Minibinder design against a DUF2508 domain-containing protein

The target is a DUF2508 domain-containing protein from Bacillota.

Target sequence: MKSIWLNTIGSRVQDHTQAEKETLSILEQLDSARQEWINAQNYYDNVLDKDLIDHAAYLLKAAERKYIYLLKVAKEKGIRQHPF

Starting binder sequence: SRGLEIMAEVADSAHDDPVFRAEMLARRLRRRERRGAISPADARRASGLLDELRRISRRYREVRRRRDREALEEAFDLIEDMFRVRREVERLL

Folding the sequences together gives this model.
Amino acid sequence: MKSIWLNTIGSRVQDHTQAEKETLSILEQLDSARQEWINAQNYYDNVLDKDLIDHAAYLLKAAERKYIYLLKVAKEKGIRQHPF
Amino acid sequence: SRGLEIMAEVADSAHDDPVFRAEMLARRLRRRERRGAISPADARRASGLLDELRRISRRYREVRRRRDREALEEAFDLIEDMFRVRREVERLL
Repeated sequence: MKSIWLNTIGSRVQDHTQAEKETLSILEQLDSARQEWINAQNYYDNVLDKDLIDHAAYLLKAAERKYIYLLKVAKEKGIRQHPF
Repeated sequence: SRGLEIMAEVADSAHDDPVFRAEMLARRLRRRERRGAISPADARRASGLLDELRRISRRYREVRRRRDREALEEAFDLIEDMFRVRREVERLL
């Protein structure tokens, strides 16, 4: 059963164009960055150790900036892929 | 088009409740007020920015339900605005 799923996934990736591979990569990066941002928010909201409050704040800010950057990239790619 | 599909998928996945984020910032503001760690003027300014964040969040939820290009472009702009206002609040906290 596992080999069937792995073969199907691998076959699909191999058939994609370069533009499609870049699109999938952006979506994967966005999902990862969104999850990192959510995790950083939860960490900051629940930190109990006073010595870690600043660390949590820096992680949250960094995660936000990364997520915002990737949103801008996704918006730009979405605009440019319209038919002319 | 594929571009609009990407934007729609991103908007759907970025549905994190902006009201929840405003509530978390409001709790931080209340903590600083209780500790005397924020001036009354800055606290009023932060509270006004939180109201703006809530308004932007409501508009985002309305707009993201649509699937046309203009709605998706507005949704992305609203996300940027939410983060901008959040940074302004964080600067006061």

All structures and outcomes here are computed predictions, and none has been tested in the laboratory.

Candidate 1. With P18L in the binder's first helix and E73D in its third, predicted binding is greatly improved. The starting design has no reliable placement on the target, but now L18 rests against target W37 and D73 against target K75. Leucine probably suits both the helix and the tryptophan ring better than proline, although neither mutation is tested alone. This candidate becomes the parent.

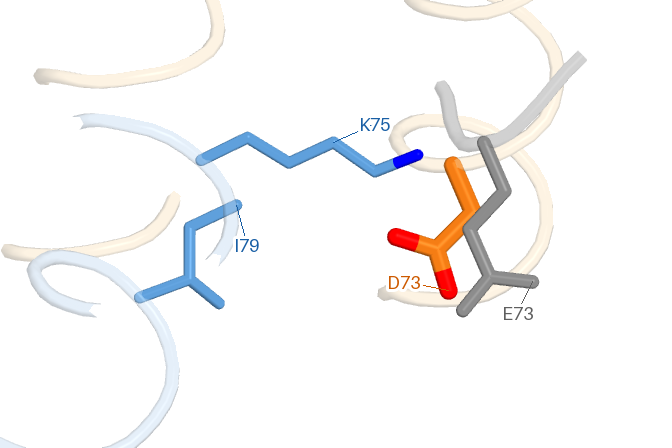
E73D beside target K75 and I79, with the old side chain gray, the new one orange and target residues blue. The close-ups each come from a single predicted structure, whose polar contacts are dashed; the text goes by what most predictions agree on, which may be fewer bonds.

Candidate 2. The third-helix pair F76E and R87N comes out far behind in the prediction. In the parent, F76 lies against target K75, and R87 forms a salt bridge with target E64 while sitting near the like-charged target R65. Without the ring and the positive charge, no dependable pose emerges, and either loss could be responsible. The parent is retained.

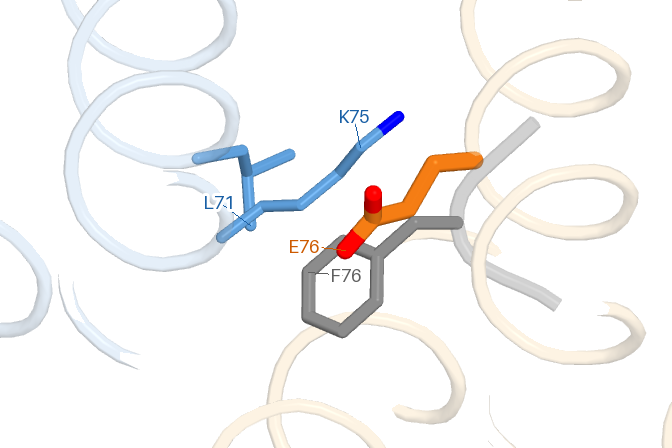
F76E with target L71 and K75.

Candidate 3. M7F, in the first helix, is predicted to bind better. Methionine touches target A74 and I79, whereas phenylalanine touches target A74 and K75. Binder L4, V10 and F76 gain contacts with target G78, L71 and I68 respectively, while binder S13 and R69 lose hydrogen bonds and binder L72 leaves target I79. A rigid ring may seat the helices better on this largely nonpolar surface. The mutation is carried forward.

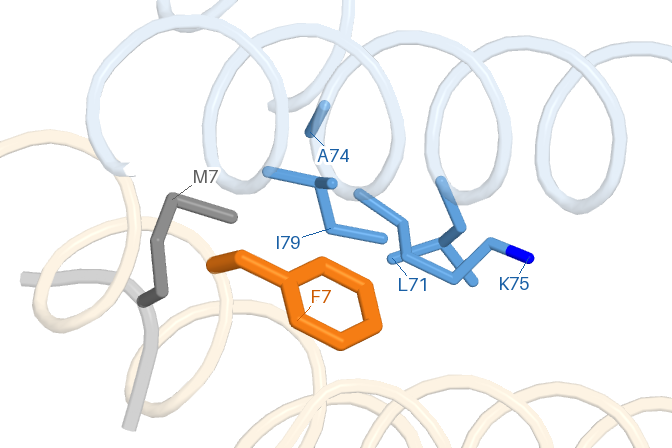
M7F with target L71, A74, K75 and I79.

Candidate 4. F76A reduces predicted binding. The parent's ring spans target I68, L71, K72 and K75, but alanine reaches only K75. Binder F83 picks up target L71 as binder V10 loses it. A methyl group seems too small to cover this patch of aliphatic side chains and lysine stems, and F76 stays.

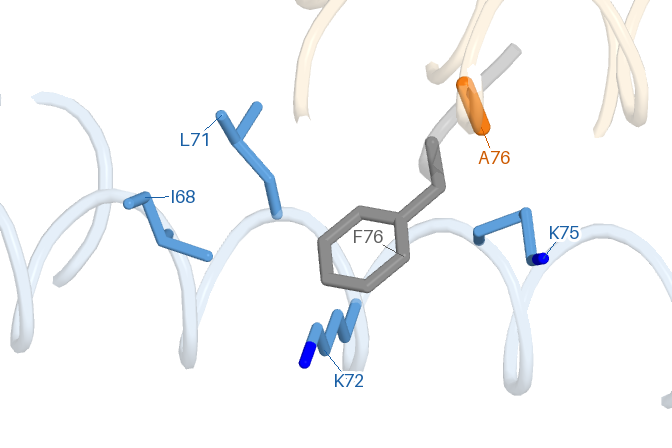
F76A with target I68, L71, K72 and K75.

Candidate 5. G3R, near the start of the first helix, leaves predicted binding essentially unchanged. Glycine only grazes the target. Arginine hydrogen-bonds to target T23 and the backbone of target K77 and G78, and leans on target H82. However, binder L4 loses target G78 and I79, and binder F7 moves from target K75 to T23 and G78. Gains and losses may cancel, and the parent stands.

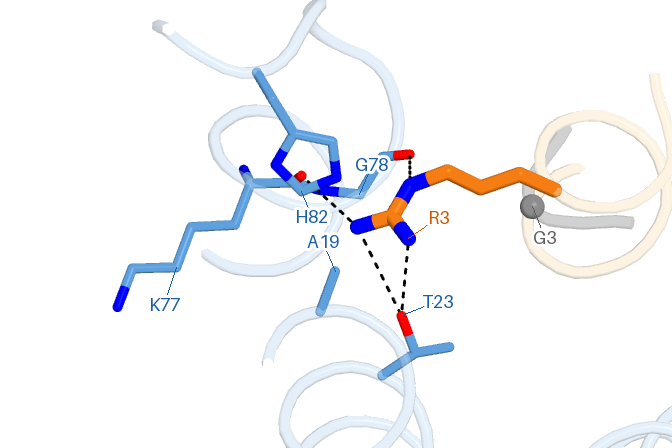
G3R with target T23, K77, G78 and H82, the old binder overlaid on the new pose.

Candidate 6. Combining L4H, R28L, F83N and R87N gives a candidate predicted to bind much worse, with no trustworthy pose. In the parent, L4 contacts target G78, I79 and H82, R28 pairs with target D45, F83 nestles among target W37, E64, Y67 and I68, and R87 lies against target K61. Making the hydrophobic positions polar is a plausible cause, but the effects cannot be separated. All are discarded.

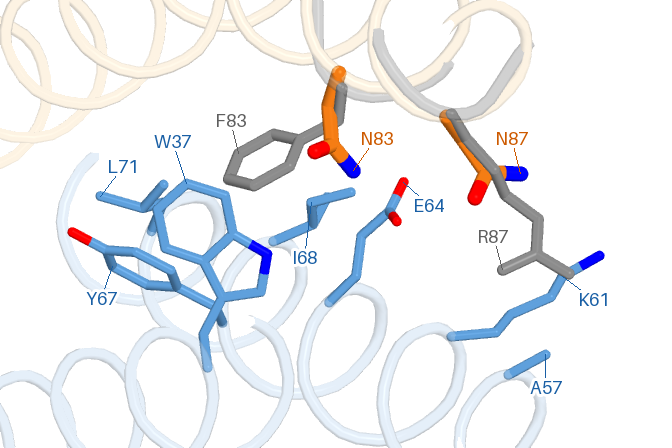
F83N and R87N near target W37, K61, E64, Y67 and I68, the variant overlaid on the parent's pose.

Candidate 7. L4T, F7V, R28F and E90Y together come out behind in the prediction. T4 touches target H82 and F84 but gives up G78 and I79, and V7 exchanges target A74 for G78. F28 loses the salt bridge to target D45 and finds no lasting partner. Y90, replacing a scarcely engaged glutamate, hydrogen-bonds to target Q41 and covers target Y44 and L60. The first-helix losses may outweigh that gain, and the parent is kept.

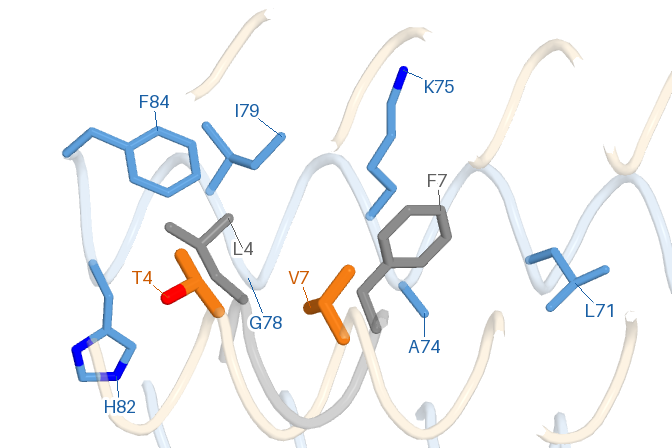
L4T and F7V with target A74, K75, G78, I79, H82 and F84.

Candidate 8. Predicted binding falls sharply with F83D and R86V in the third helix. D83 keeps contact with target I68 but loses the aromatic target W37 and Y67, and brings a negative charge close to target E64. V86 cannot maintain arginine's salt bridge to that same glutamate, and the binder shifts. Lost packing and an unfavorable charge balance probably both contribute. Neither mutation is kept.

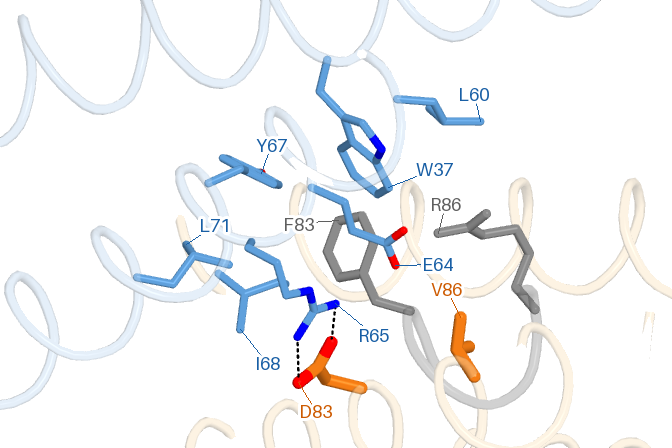
F83D and R86V with target W37, E64, Y67 and I68.

Candidate 9. The set R21M, L72I, D73E and F76L is predicted to bind far worse. M21, in the first helix, touches target W37 and Q41 but lacks arginine's hydrogen bond to Q41 and salt bridge to target D45. I72 settles against target K75, E73 loses aspartate's salt bridge to that lysine, and L76 no longer reaches target I68. These conservative-looking changes may do their harm cumulatively, and the parent remains.

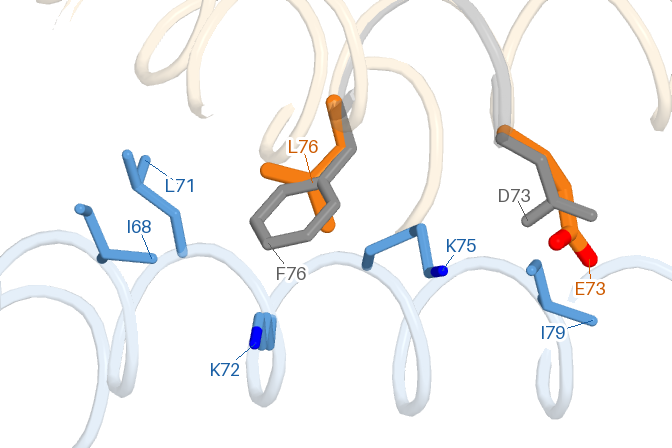
F76L and D73E with target I68, L71, K72, K75 and I79.

Candidate 10. F20A, in the first helix, makes no real difference to predicted binding. Neither side chain has a persistent contact with the target, although contacts rearrange around binder L4 and F7. A ring that does not engage the target appears dispensable. The parent stays as it is.

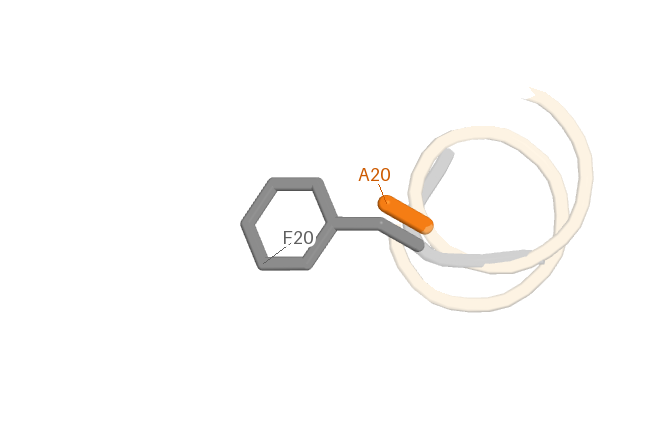
F20A, with no target residue near enough to be drawn.

Candidate 11. With F76Y, the candidate is level with the parent in the prediction. Tyrosine still lies across target L71, K72 and K75, though it misses target I68. Compared with alanine, this suggests that aromatic bulk matters more than the I68 contact itself, and that a hydroxyl is tolerated. F76 is retained.

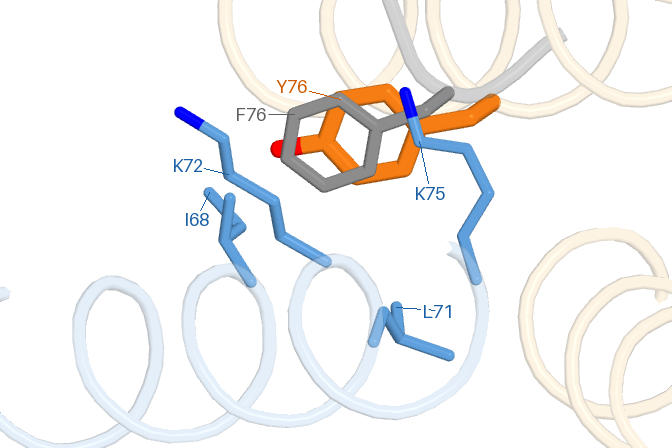
F76Y with target I68, L71, K72 and K75.

Candidate 12. R21P and R84L strongly reduce predicted binding. P21 only brushes target Q41, losing both the hydrogen bond to it and the salt bridge to target D45. Binder position 84 is marginal to the interface before and after. Proline, which also disrupts helical hydrogen bonding, is the likelier cause, though it is not tested alone. The parent is unchanged.

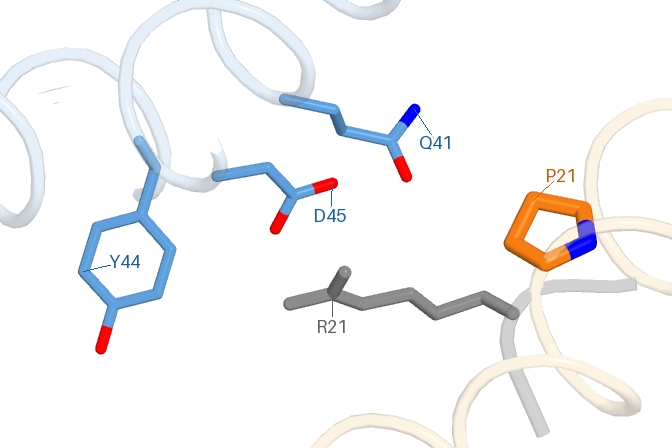
R21P with target Q41, Y44 and D45.

Candidate 13. G3R, R21Y, E23A and M24S, all in the first helix, come out ahead in the prediction. R3 repeats its earlier hydrogen bonds and rests on target G78, H82 and F84. Y21 gives up arginine's link to target D45 but lies along target W37, Q41 and N42, hydrogen-bonding to N42. S24 hydrogen-bonds to target D45, which methionine hardly touched, while binder position 23 remains disengaged. The pose shifts, bringing binder F7 onto target T23, L27 and G78. Because G3R alone was neutral, the gain probably needs the other changes, perhaps Y21 and S24 sharing arginine's former role. This becomes the parent.

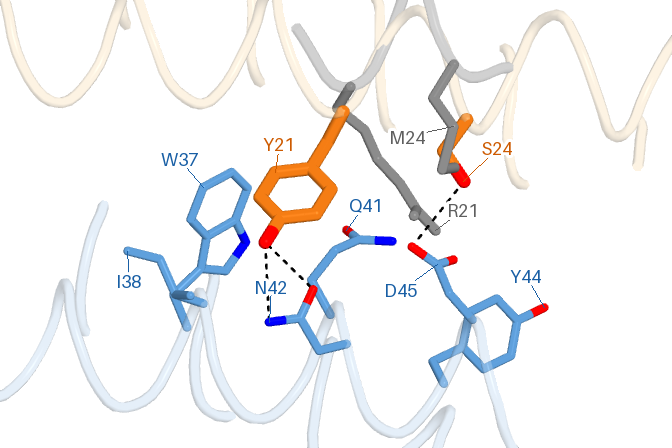
R21Y and M24S with target W37, Q41, N42 and D45.

Candidate 14. L72K, in the third helix, is predicted to bind much worse. Leucine contacts target I79, whereas lysine lies against target K75. The binder moves, R3 loses its hydrogen bond to the backbone of target K77, and F7 leaves target T23 and L27. Trading a hydrophobic contact for a charge beside a target lysine may unsettle the neighboring helix as well. Binder L72 stays.

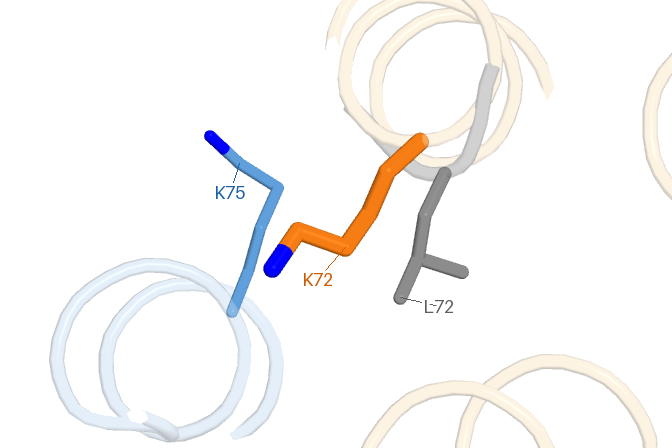
L72K with target K75, the old binder overlaid on the new pose.

Candidate 15. Predicted binding is about the same with S13T in the first helix. Both residues touch target R34, and threonine also reaches target W5. The extra methyl group apparently fits without adding much, so the parent is kept.

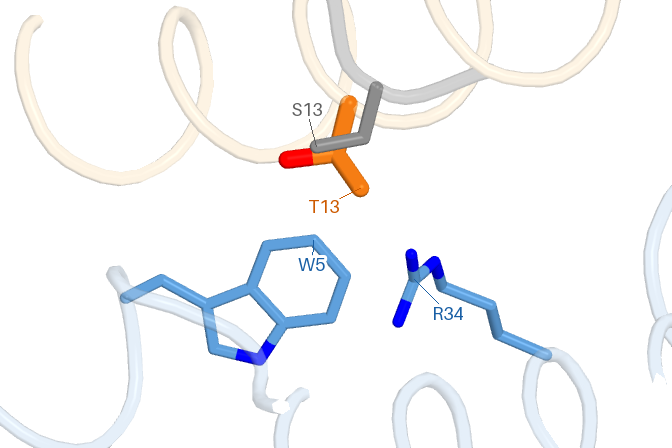
S13T with target W5 and R34.

Candidate 16. F7N falls far behind in the prediction. The parent's ring sits among target T23, L27, A74 and G78, and with asparagine no reliable pose is found. A small polar amide presumably cannot fill this mostly nonpolar hollow, consistent with the earlier advantage of phenylalanine over methionine. F7 is retained.

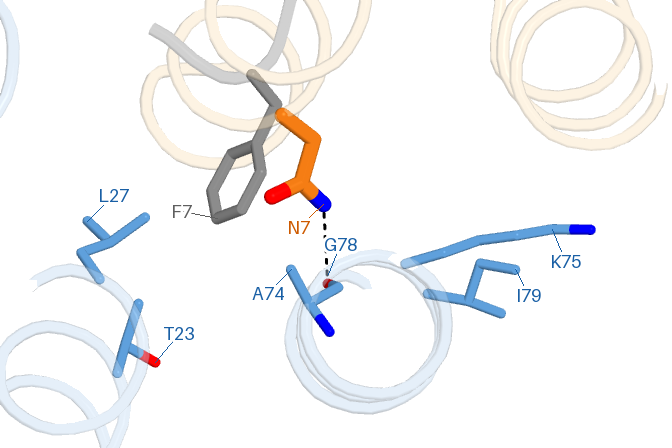
F7N with target T23, L27, A74 and G78.

Candidate 17. E80D, in the third helix, has little effect on predicted binding. Glutamate touches target K72 and forms a salt bridge with target K75. The shorter aspartate pairs with K72 instead, while binder D73 takes up K75. The acids seem able to exchange partners, and the parent stands.

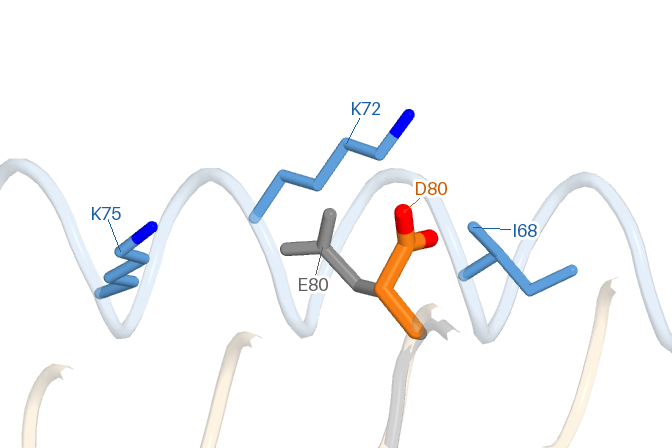
E80D with target I68, K72 and K75.

The best design overall is candidate 13, carrying G3R, M7F, P18L, R21Y, E23A, M24S and E73D. It has a confidently modelled interface and is predicted to bind far better than the starting design.

Final binder sequence: SRRLEIFAEVADSAHDDLVFYAASLARRLRRRERRGAISPADARRASGLLDELRRISRRYREVRRRRDREALDEAFDLIEDMFRVRREVERLL

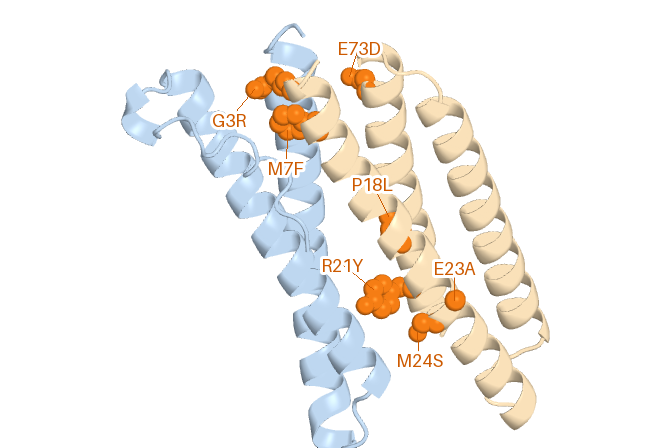
The final complex, with the target pale blue, the binder pale orange and side chains that differ from the start as orange spheres.

The predictions favor a binder whose first and third helices present hydrophobic side chains edged by polar ones. Single mutations give the clearest evidence: binder position 7 prefers phenylalanine, against target T23, L27, A74 and G78; position 76 prefers an aromatic ring over target L71 and K75; and position 72 prefers leucine to lysine beside target I79. Grouped mutations suggest keeping binder F83 among target W37, Y67 and I68, L18 on target W37, and R86 paired with target E64.

Around this core, the favored design has binder Y21 and S24 hydrogen-bonding to target N42 and D45, and acids at positions 73, 77 and 80 facing target K72, K75 and R80. Binder R3 adds hydrogen bonds but no predicted gain alone, and positions 13, 20 and 80 tolerate the changes tried. The predictions argue against small or polar replacements for the rings at binder positions 7 and 76 and against lysine at 72. Less certainly, they disfavor a polar or acidic residue at 83 and proline at 18 or 21.